# A nanobody against a putative anti-sigma-factor antagonist

The target was a putative anti-sigma-factor antagonist from *Magnetofaba australis*.

Target sequence: MMSDSSIDIKISGRNVAITPRGKLSINNGFDETRPVLNQFRDEKAESIEVDLTHCTHIDSSGLGLLLMLQEACANKVRLLHPQPGVASVLKTALMERIMEVVA

Starting nanobody, numbered sequentially along the chain: QVQLQESGGGLVQPGGSLRLSCAASGSISSINIMGWYRQTPGNQRELVATINIFGFAYYADSLKGRFTISRENAENTVYLQMNSLKPEDTAIYYCKYSQFRRGSPPDVYWGQGTQVTVSS

Predicted complex (target, then binder):
């Protein structure tokens, strides 16, 4: 039985591309993102882009994961193409203050 | 300015437990991460665990299952519950506080450290 949620991660040097699908939460992305957090804890990633095109929902644990990705990145994490509901959550959580949100 | 106050270290027998705490005070940001690192002589500080304001906890792979990080956001206090302690857990444990303002990088603060010694 396939999960309704998944996450794809590509690491190329110090550049990371993350594509969550469905719900972004601790239950649906943490194990997959753990290598990114491990690899870039001390020597930061140059870029992290999270493509939110297919992300339908984000809860507080998902916001926590995004904040950990920002700590692992030397530059602002880029959050790409959030759907309206997710975009509203990001705005309410003030993520635009510390990350770049690209419509 | 942020000040960090650590407590809870000490001497314990193998298999025992300790609970560390660290309270942050001063100019606290609403977006922050707190955590614990540890250091043995001759080695660099290594991550133990972090937990952010949203409750997301992240642990070093080697410590998974024995340690639990938690926080009280209203008091800006982080805790580390350490169970099944082993002699190799002997180290100075440092509280780390990172807070985000506009732009990157975050402001980072370190505690003075608290000694944990696991010895029979």
């Amino acid at each position: 039985m396939m999960s309704d949620s998944s996450i794809d991660i590509k690491i190329s040097g110090r550049n990371v591309a993350i594509t969550p699908r469905g719900k972004l939460s601790i239950n649906n992305g943490f194990d997959e993102t753990r290598p990114v957090l491990n690899q870039f804890r001390d020597e930061k990633a140059e870029s992290i882009e999270v493509d939110l095109t297919h992300c339908t929902h984000i809860d507080s644990s998902g916001l926590g994961l995004l904040l950990m990705l920002q700590e692992a990145c030397a530059n602002k994490v880029r959050l790409l193409h959030p759907q309206p509901g997710v975009a509203s959550v990001l705005k309410t959580a003030l993520m635009e203050r510390i990350m770049e949100v690209v419509a | 300015q942020v000040q960090l106050q650590e407590s809870g270290g000490g001497l314990v027998q193998p298999g025992g437990s300790l609970r560390l705490s660290c309270a942050a005070s001063g100019s606290i940001s609403s977006i922050n991460i707190m955590g614990w690192y540890r250091q043995t002589p001759g080695n660099q500080r290594e991550l133990v665990a972090t937990i952010n304001i949203f409750g997301f906890a992240y642990y070093a792979d080697s410590l998974k299952g024995r340690f639990t990080i938690s926080r009280e956001n209203a008091e800006n206090t982080v805790y580390l519950q350490m169970n099944s302690l082993k002699p190799e857990d002997t180290a100075i444990y440092y509280c780390k506080y990172s807070q985000f303002r506009r732009g990157s990088p975050p402001d980072v603060y370190w505690g003075q450290g608290t000694q944990v010694t696991v010895s029979s």

All structures and binding outcomes here were predicted, with no measurements behind them.

## The edge of CDR3 and the CDR1 contacts

The first trial, Arg102Glu in the binder's CDR3, scored level with the starting design, which remained the baseline. Arginine had only grazed target Arg97, whereas glutamate lay against it. Removing a pairing of like charges might have helped, but hydrogen bonds from binder Ser98 to target Glu71 and from binder Ser104 to the backbone of target Ala74 disappeared.

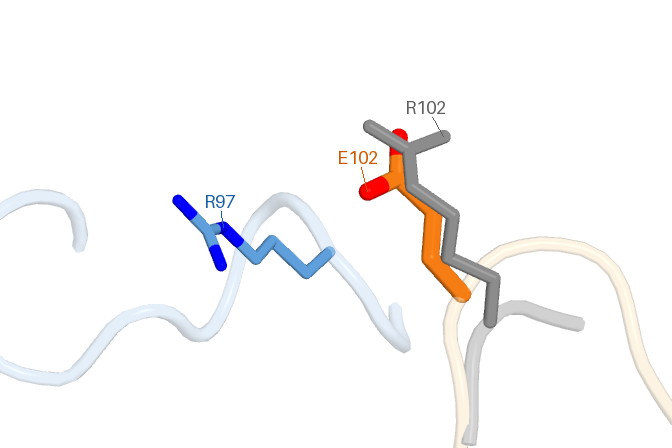
Arg102Glu beside target Arg97, with the old side chain gray, the new one orange and the target blue. Here and below, any dashes link polar atoms that lie close in one sampled model; a bond that most other predictions lack is treated as absent in the text.

Ile31Phe, in CDR1, was predicted to be helpful and entered the baseline. Isoleucine had touched target Leu67 and Ile98; phenylalanine kept Ile98 and exchanged Leu67 for Leu94 and Met95. The larger ring probably covered this nonpolar patch more fully. Binder Ser104 also gained a hydrogen bond to target Gln70 and lost the one to Ala74.

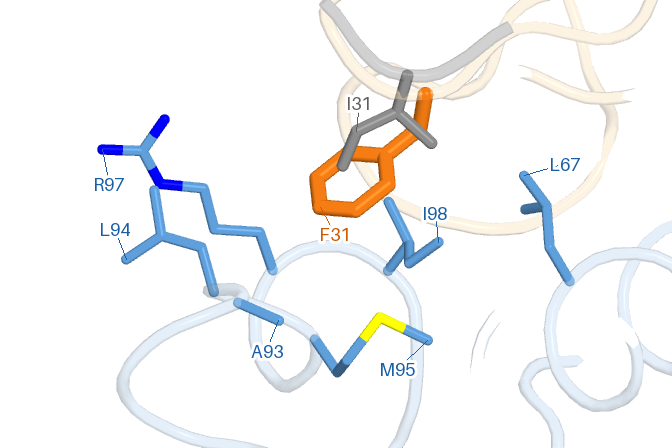
Ile31Phe among target Leu67, Leu94, Met95 and Ile98.

Together, Phe100Tyr and Ser104Thr in CDR3 scored below the baseline. The ring still met target Leu67, Gln70 and Ile98, and now formed a hydrogen bond with Glu71. Threonine bonded to the backbone of target Ala74, replacing serine's bonds to Gln70 and the Cys73 backbone, while binder Phe56 lost touch with target Ile26. Either mutation could have caused the decline.

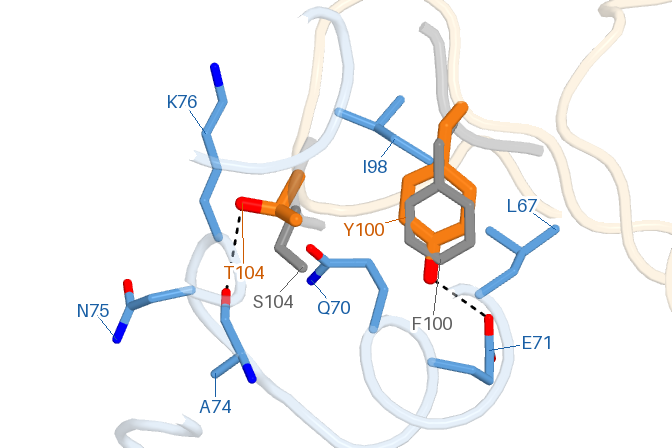
Phe100Tyr and Ser104Thr with target Leu67, Gln70, Glu71, Ala74 and Ile98.

With Ile33His in CDR1 and Arg102Tyr in CDR3, predicted binding was far weaker, and the binder could not be placed reliably. Its Ile33 had rested against target Leu67, Met68 and Glu71, while its Arg102 made only glancing contacts. A polar imidazole may have suited the leucine and methionine poorly, although the trial did not separate the mutations.

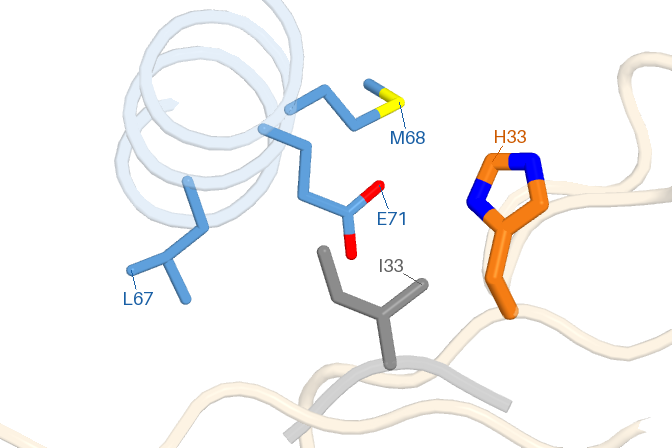
Ile33His facing target Leu67, Met68 and Glu71.

## CDR2 along the Gly64 helix, and the flanks of the site

Asn52Tyr in CDR2, paired with Arg102Ser, scored far below the baseline and gave no dependable model of the complex. Binder Asn52 had fitted against target Gly64, Leu67 and Met68, with a hydrogen bond to the glycine's backbone. Glycine lets a partner approach a helix closely, so tyrosine may have been too bulky, though a contribution from Arg102Ser could not be excluded.

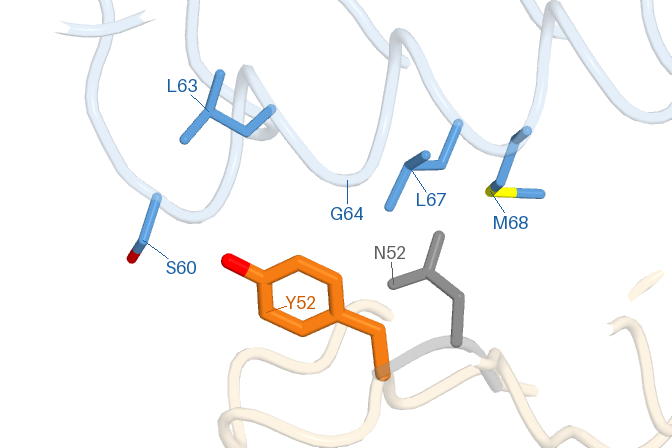
Asn52Tyr near target Gly64, Leu67 and Met68.

Phe54Gln was predicted to be very harmful, leaving the binder's position uncertain. Phenylalanine had covered target Leu63, Gly64, Leu67 and Met95. A flexible, polar amide was presumably a poor substitute for a flat ring on that hydrophobic surface.

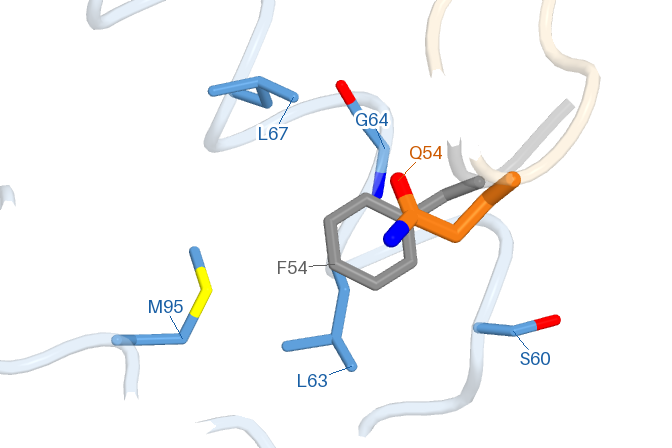
Phe54Gln laid onto the earlier pose, with target Leu63, Gly64, Leu67 and Met95.

Tyr59Met left predicted binding about the same and was not retained. Both residues formed a hydrogen bond to target Arg34 through their backbone, which probably explained why the side chain mattered little. Neighbouring binder Tyr58 gained some packing against target Asn38, without evident benefit.

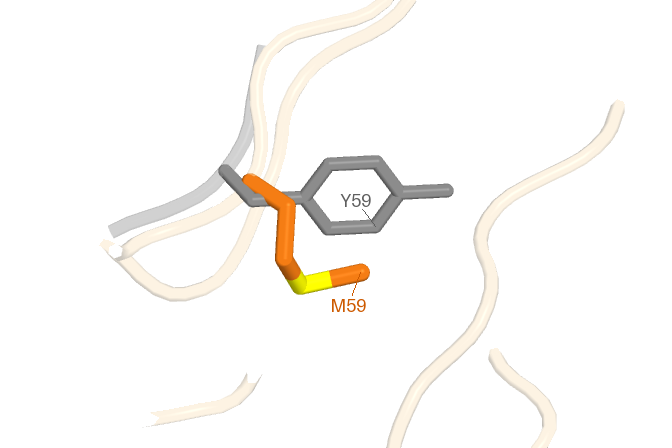
Tyr59Met, with no target residue close enough to be drawn.

Gly103Leu, in CDR3, made predicted binding much weaker, and no trustworthy arrangement emerged. The glycine had merely brushed target Lys76, Arg97 and Ile98, so its contacts did not explain the loss. The loop may have needed a backbone shape accessible to glycine, or lacked room for leucine.

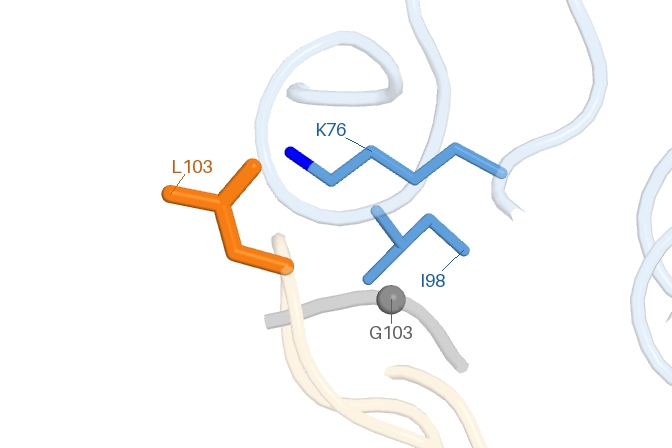
Gly103Leu overlaid on the earlier pose, beside target Lys76 and Ile98.

Phe54Tyr was predicted to be harmless, and the baseline kept phenylalanine. Tyrosine preserved the contacts with target Leu63, Gly64, Leu67 and Met95. Set beside the glutamine result, this suggested that the patch needed a broad nonpolar face but tolerated a hydroxyl at its edge.

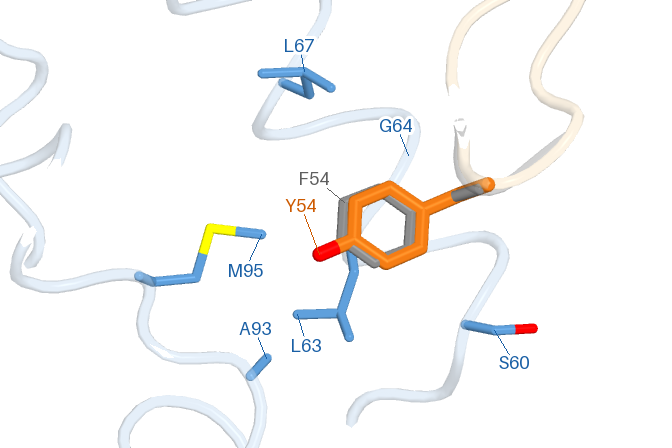
Phe54Tyr against target Leu63, Gly64, Leu67 and Met95.

## CDR2 near target Arg34 and Met68

Tyr58Asp scored far below the baseline. Tyrosine had lain against target Phe30, Arg34 and Leu37 and formed a hydrogen bond with Asn38. Aspartate instead made salt bridges to target Arg34 and Arg41, and binder Phe56 lost its contact with target Ile26. Charged groups must shed water to pair, and these bridges apparently could not repay the loss of aromatic packing.

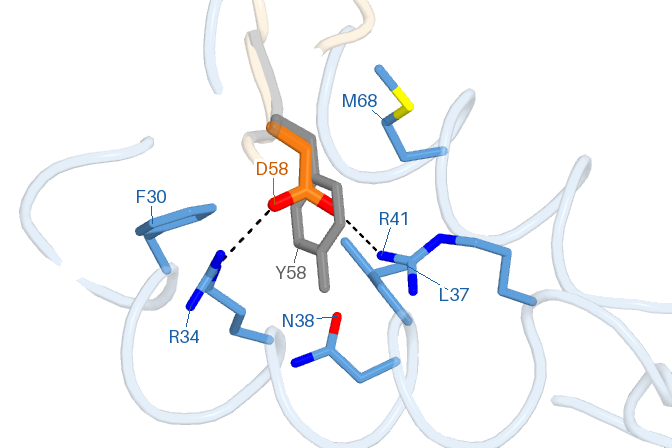
Tyr58Asp with target Phe30, Arg34, Leu37, Asn38 and Arg41.

Tyr58Phe gave stronger predicted binding and joined Ile31Phe in the baseline. The ring kept its contacts with target Phe30, Arg34 and Leu37, and now rested against Asn38 without a hydrogen bond. Both substitutions at this position thus pointed to the ring as the useful part; the hydroxyl may have cost more to desolvate than its bond returned.

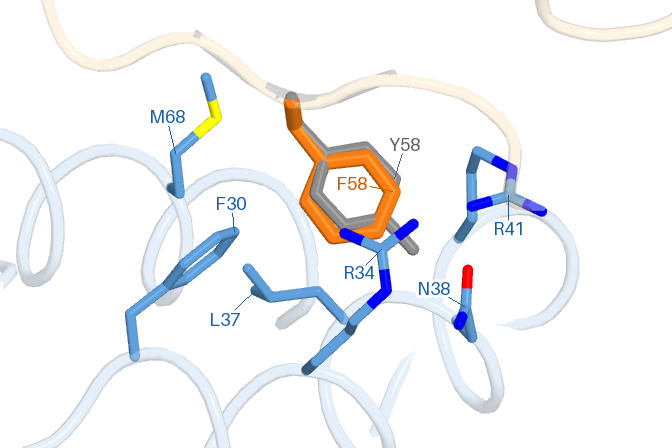
Tyr58Phe with target Phe30, Arg34, Leu37 and Asn38.

Ile51Asn scored on a par with the baseline and was set aside. Isoleucine had scarcely reached target Met68, and asparagine found no lasting partner on the target. Binder Asn52 also lost its contact with that methionine. Position 51 seemed to contribute little directly to recognition.

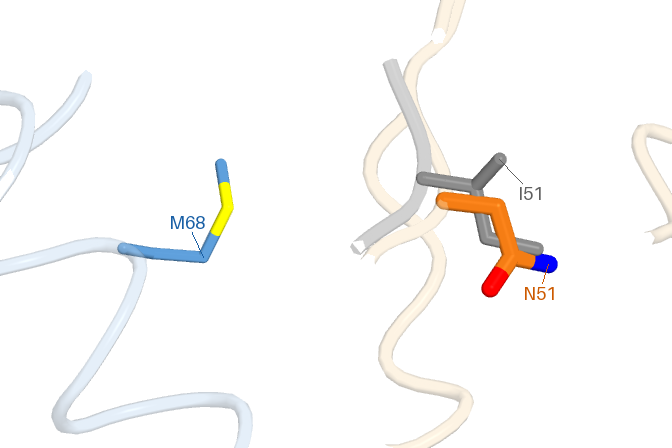
Ile51Asn near target Met68.

## CDR3 around target Glu71

Phe100Tyr, now tried alone, was predicted to be very harmful. The ring retained target Leu67, Gln70 and Ile98 but lost Glu71. Binder Ser98 also lost its hydrogen bond to that glutamate, and binder Ile33 parted from target Met68. Accommodating the hydroxyl may have disturbed the surrounding fit. This agreed with the earlier double mutation, which had scored below its baseline even with the tyrosine bonded to target Glu71.

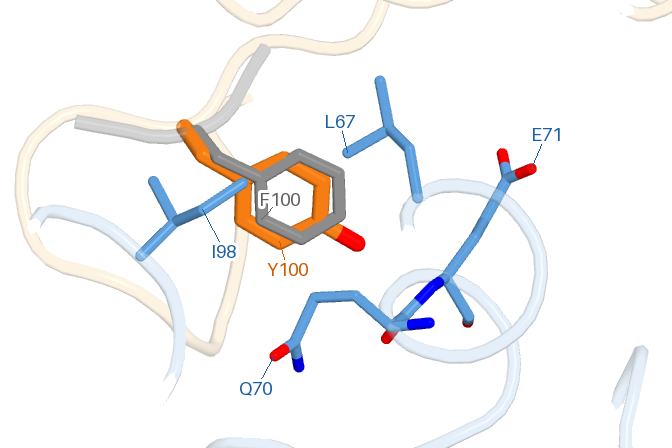
Phe100Tyr among target Leu67, Gln70, Glu71 and Ile98.

After Ser98His, predicted binding was far weaker, and the modelled complex was unreliable. Serine had formed a hydrogen bond with target Glu71. Histidine can also donate such a bond, but its larger ring probably could not do so within the same space.

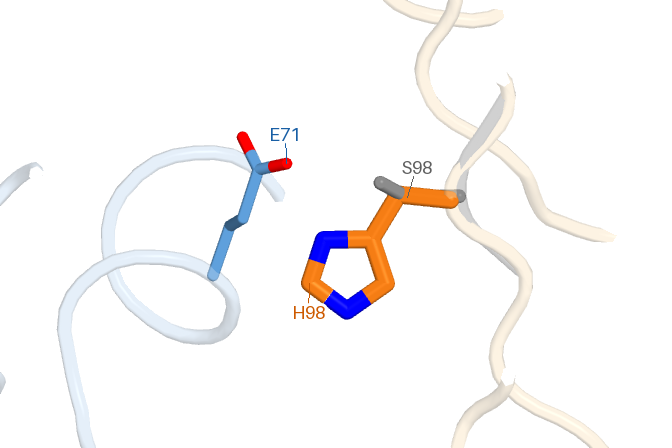
Ser98His superimposed on the earlier pose, next to target Glu71.

## CDR2 between target Phe30 and Leu67

The combination of Phe56Gly and Phe58Glu scored far below the baseline, with no convincing placement of the binder. Its Phe56 had covered target Ile26, Phe30, Gly64, Leu65 and Met68, and its Phe58 the adjoining surface out to Asn38. Removing one ring and replacing the other with a charge probably stripped away much of the hydrophobic contact, though each mutation's share was unknown.

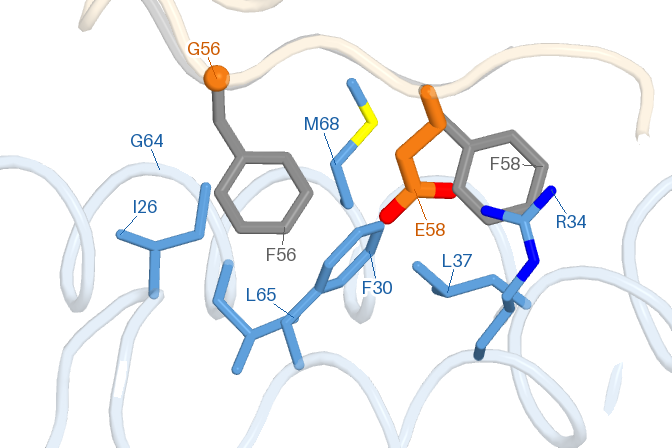
Phe56Gly and Phe58Glu laid onto the earlier pose, with target Phe30, Arg34, Leu37, Leu65 and Met68.

Asn52Thr, together with Asp107Glu in CDR3, scored above the baseline, and both were carried forward. Threonine kept the contacts with target Gly64, Leu67 and Met68 without asparagine's hydrogen bond, while neither residue at binder position 107 touched the target consistently. Elsewhere, binder Tyr37 met target Arg41, binder Phe58 reached target Met68, and binder Lys96 formed a salt bridge with target Glu71. Compact, partly nonpolar threonine may have suited a space too tight for tyrosine, but an indirect effect of Asp107Glu remained possible.

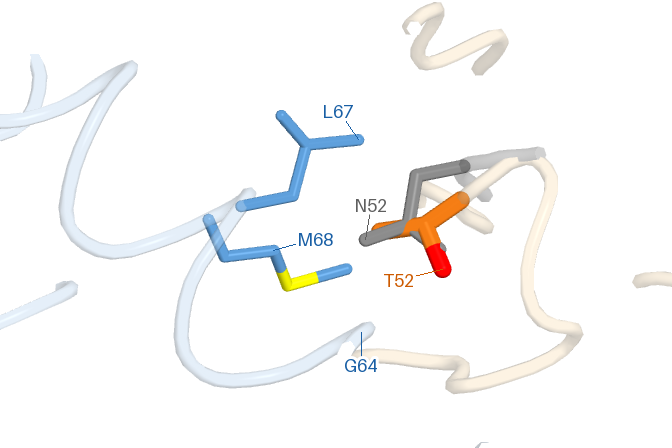
Asn52Thr against target Gly64, Leu67 and Met68.

Phe56Leu was predicted to be harmless but was not adopted. Leucine preserved the contacts with target Phe30, Gly64, Leu65 and Met68 and added Ile26, while binder Phe58 picked up target Phe30. Nonpolar bulk therefore appeared to matter more here than aromaticity.

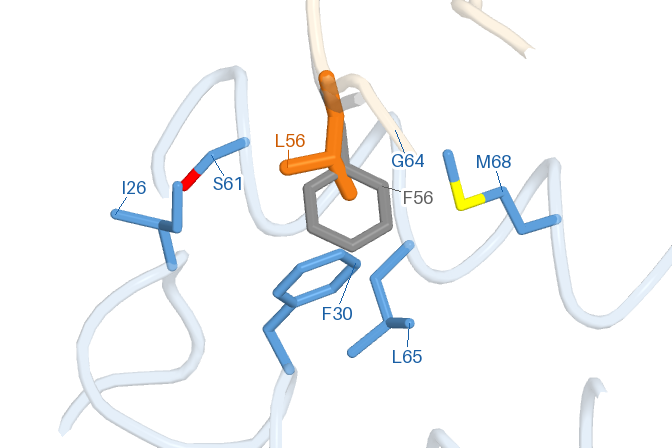
Phe56Leu among target Ile26, Phe30, Gly64, Leu65 and Met68.

## The interface as a whole

The best design carried Ile31Phe, Asn52Thr, Tyr58Phe and Asp107Glu. Its interface was modelled with confidence, and its predicted binding was far stronger than that of the starting nanobody.

Final sequence: QVQLQESGGGLVQPGGSLRLSCAASGSISSFNIMGWYRQTPGNQRELVATITIFGFAFYADSLKGRFTISRENAENTVYLQMNSLKPEDTAIYYCKYSQFRRGSPPEVYWGQGTQVTVSS

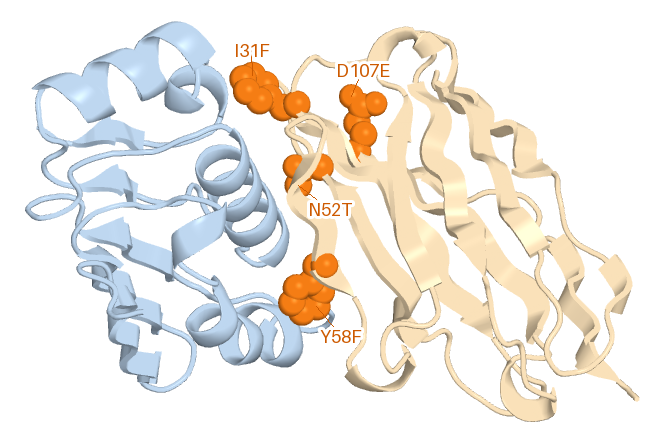
The final complex, with the target pale blue, the binder pale orange and the side chains that differ from the start as orange spheres.

The predictions favored a broad hydrophobic face against the target's helices. On the binder, this meant phenylalanine at 31, 58 and 100, an aromatic ring at 54, and phenylalanine or leucine at 56, with Ile33 retained beside target Leu67 and Met68. Small binder residues were favored at Ser98 and Gly103, as was Thr52, although it was tested only alongside Glu107. Polar links completed the modelled interface: binder Lys96 and Ser98 engaged target Glu71, while binder Asp61 and the Tyr59 backbone held target Arg34.

The predictions disfavored trading the binder's CDR2 rings for small polar or charged groups, adding a hydroxyl at 100, and adding bulk at 98, 103 or, less certainly, 52. Positions 51, 59 and 102 each tolerated the one substitution tried alone. Preserving close nonpolar packing generally appeared to count for more than gaining a hydrogen bond or salt bridge at its expense.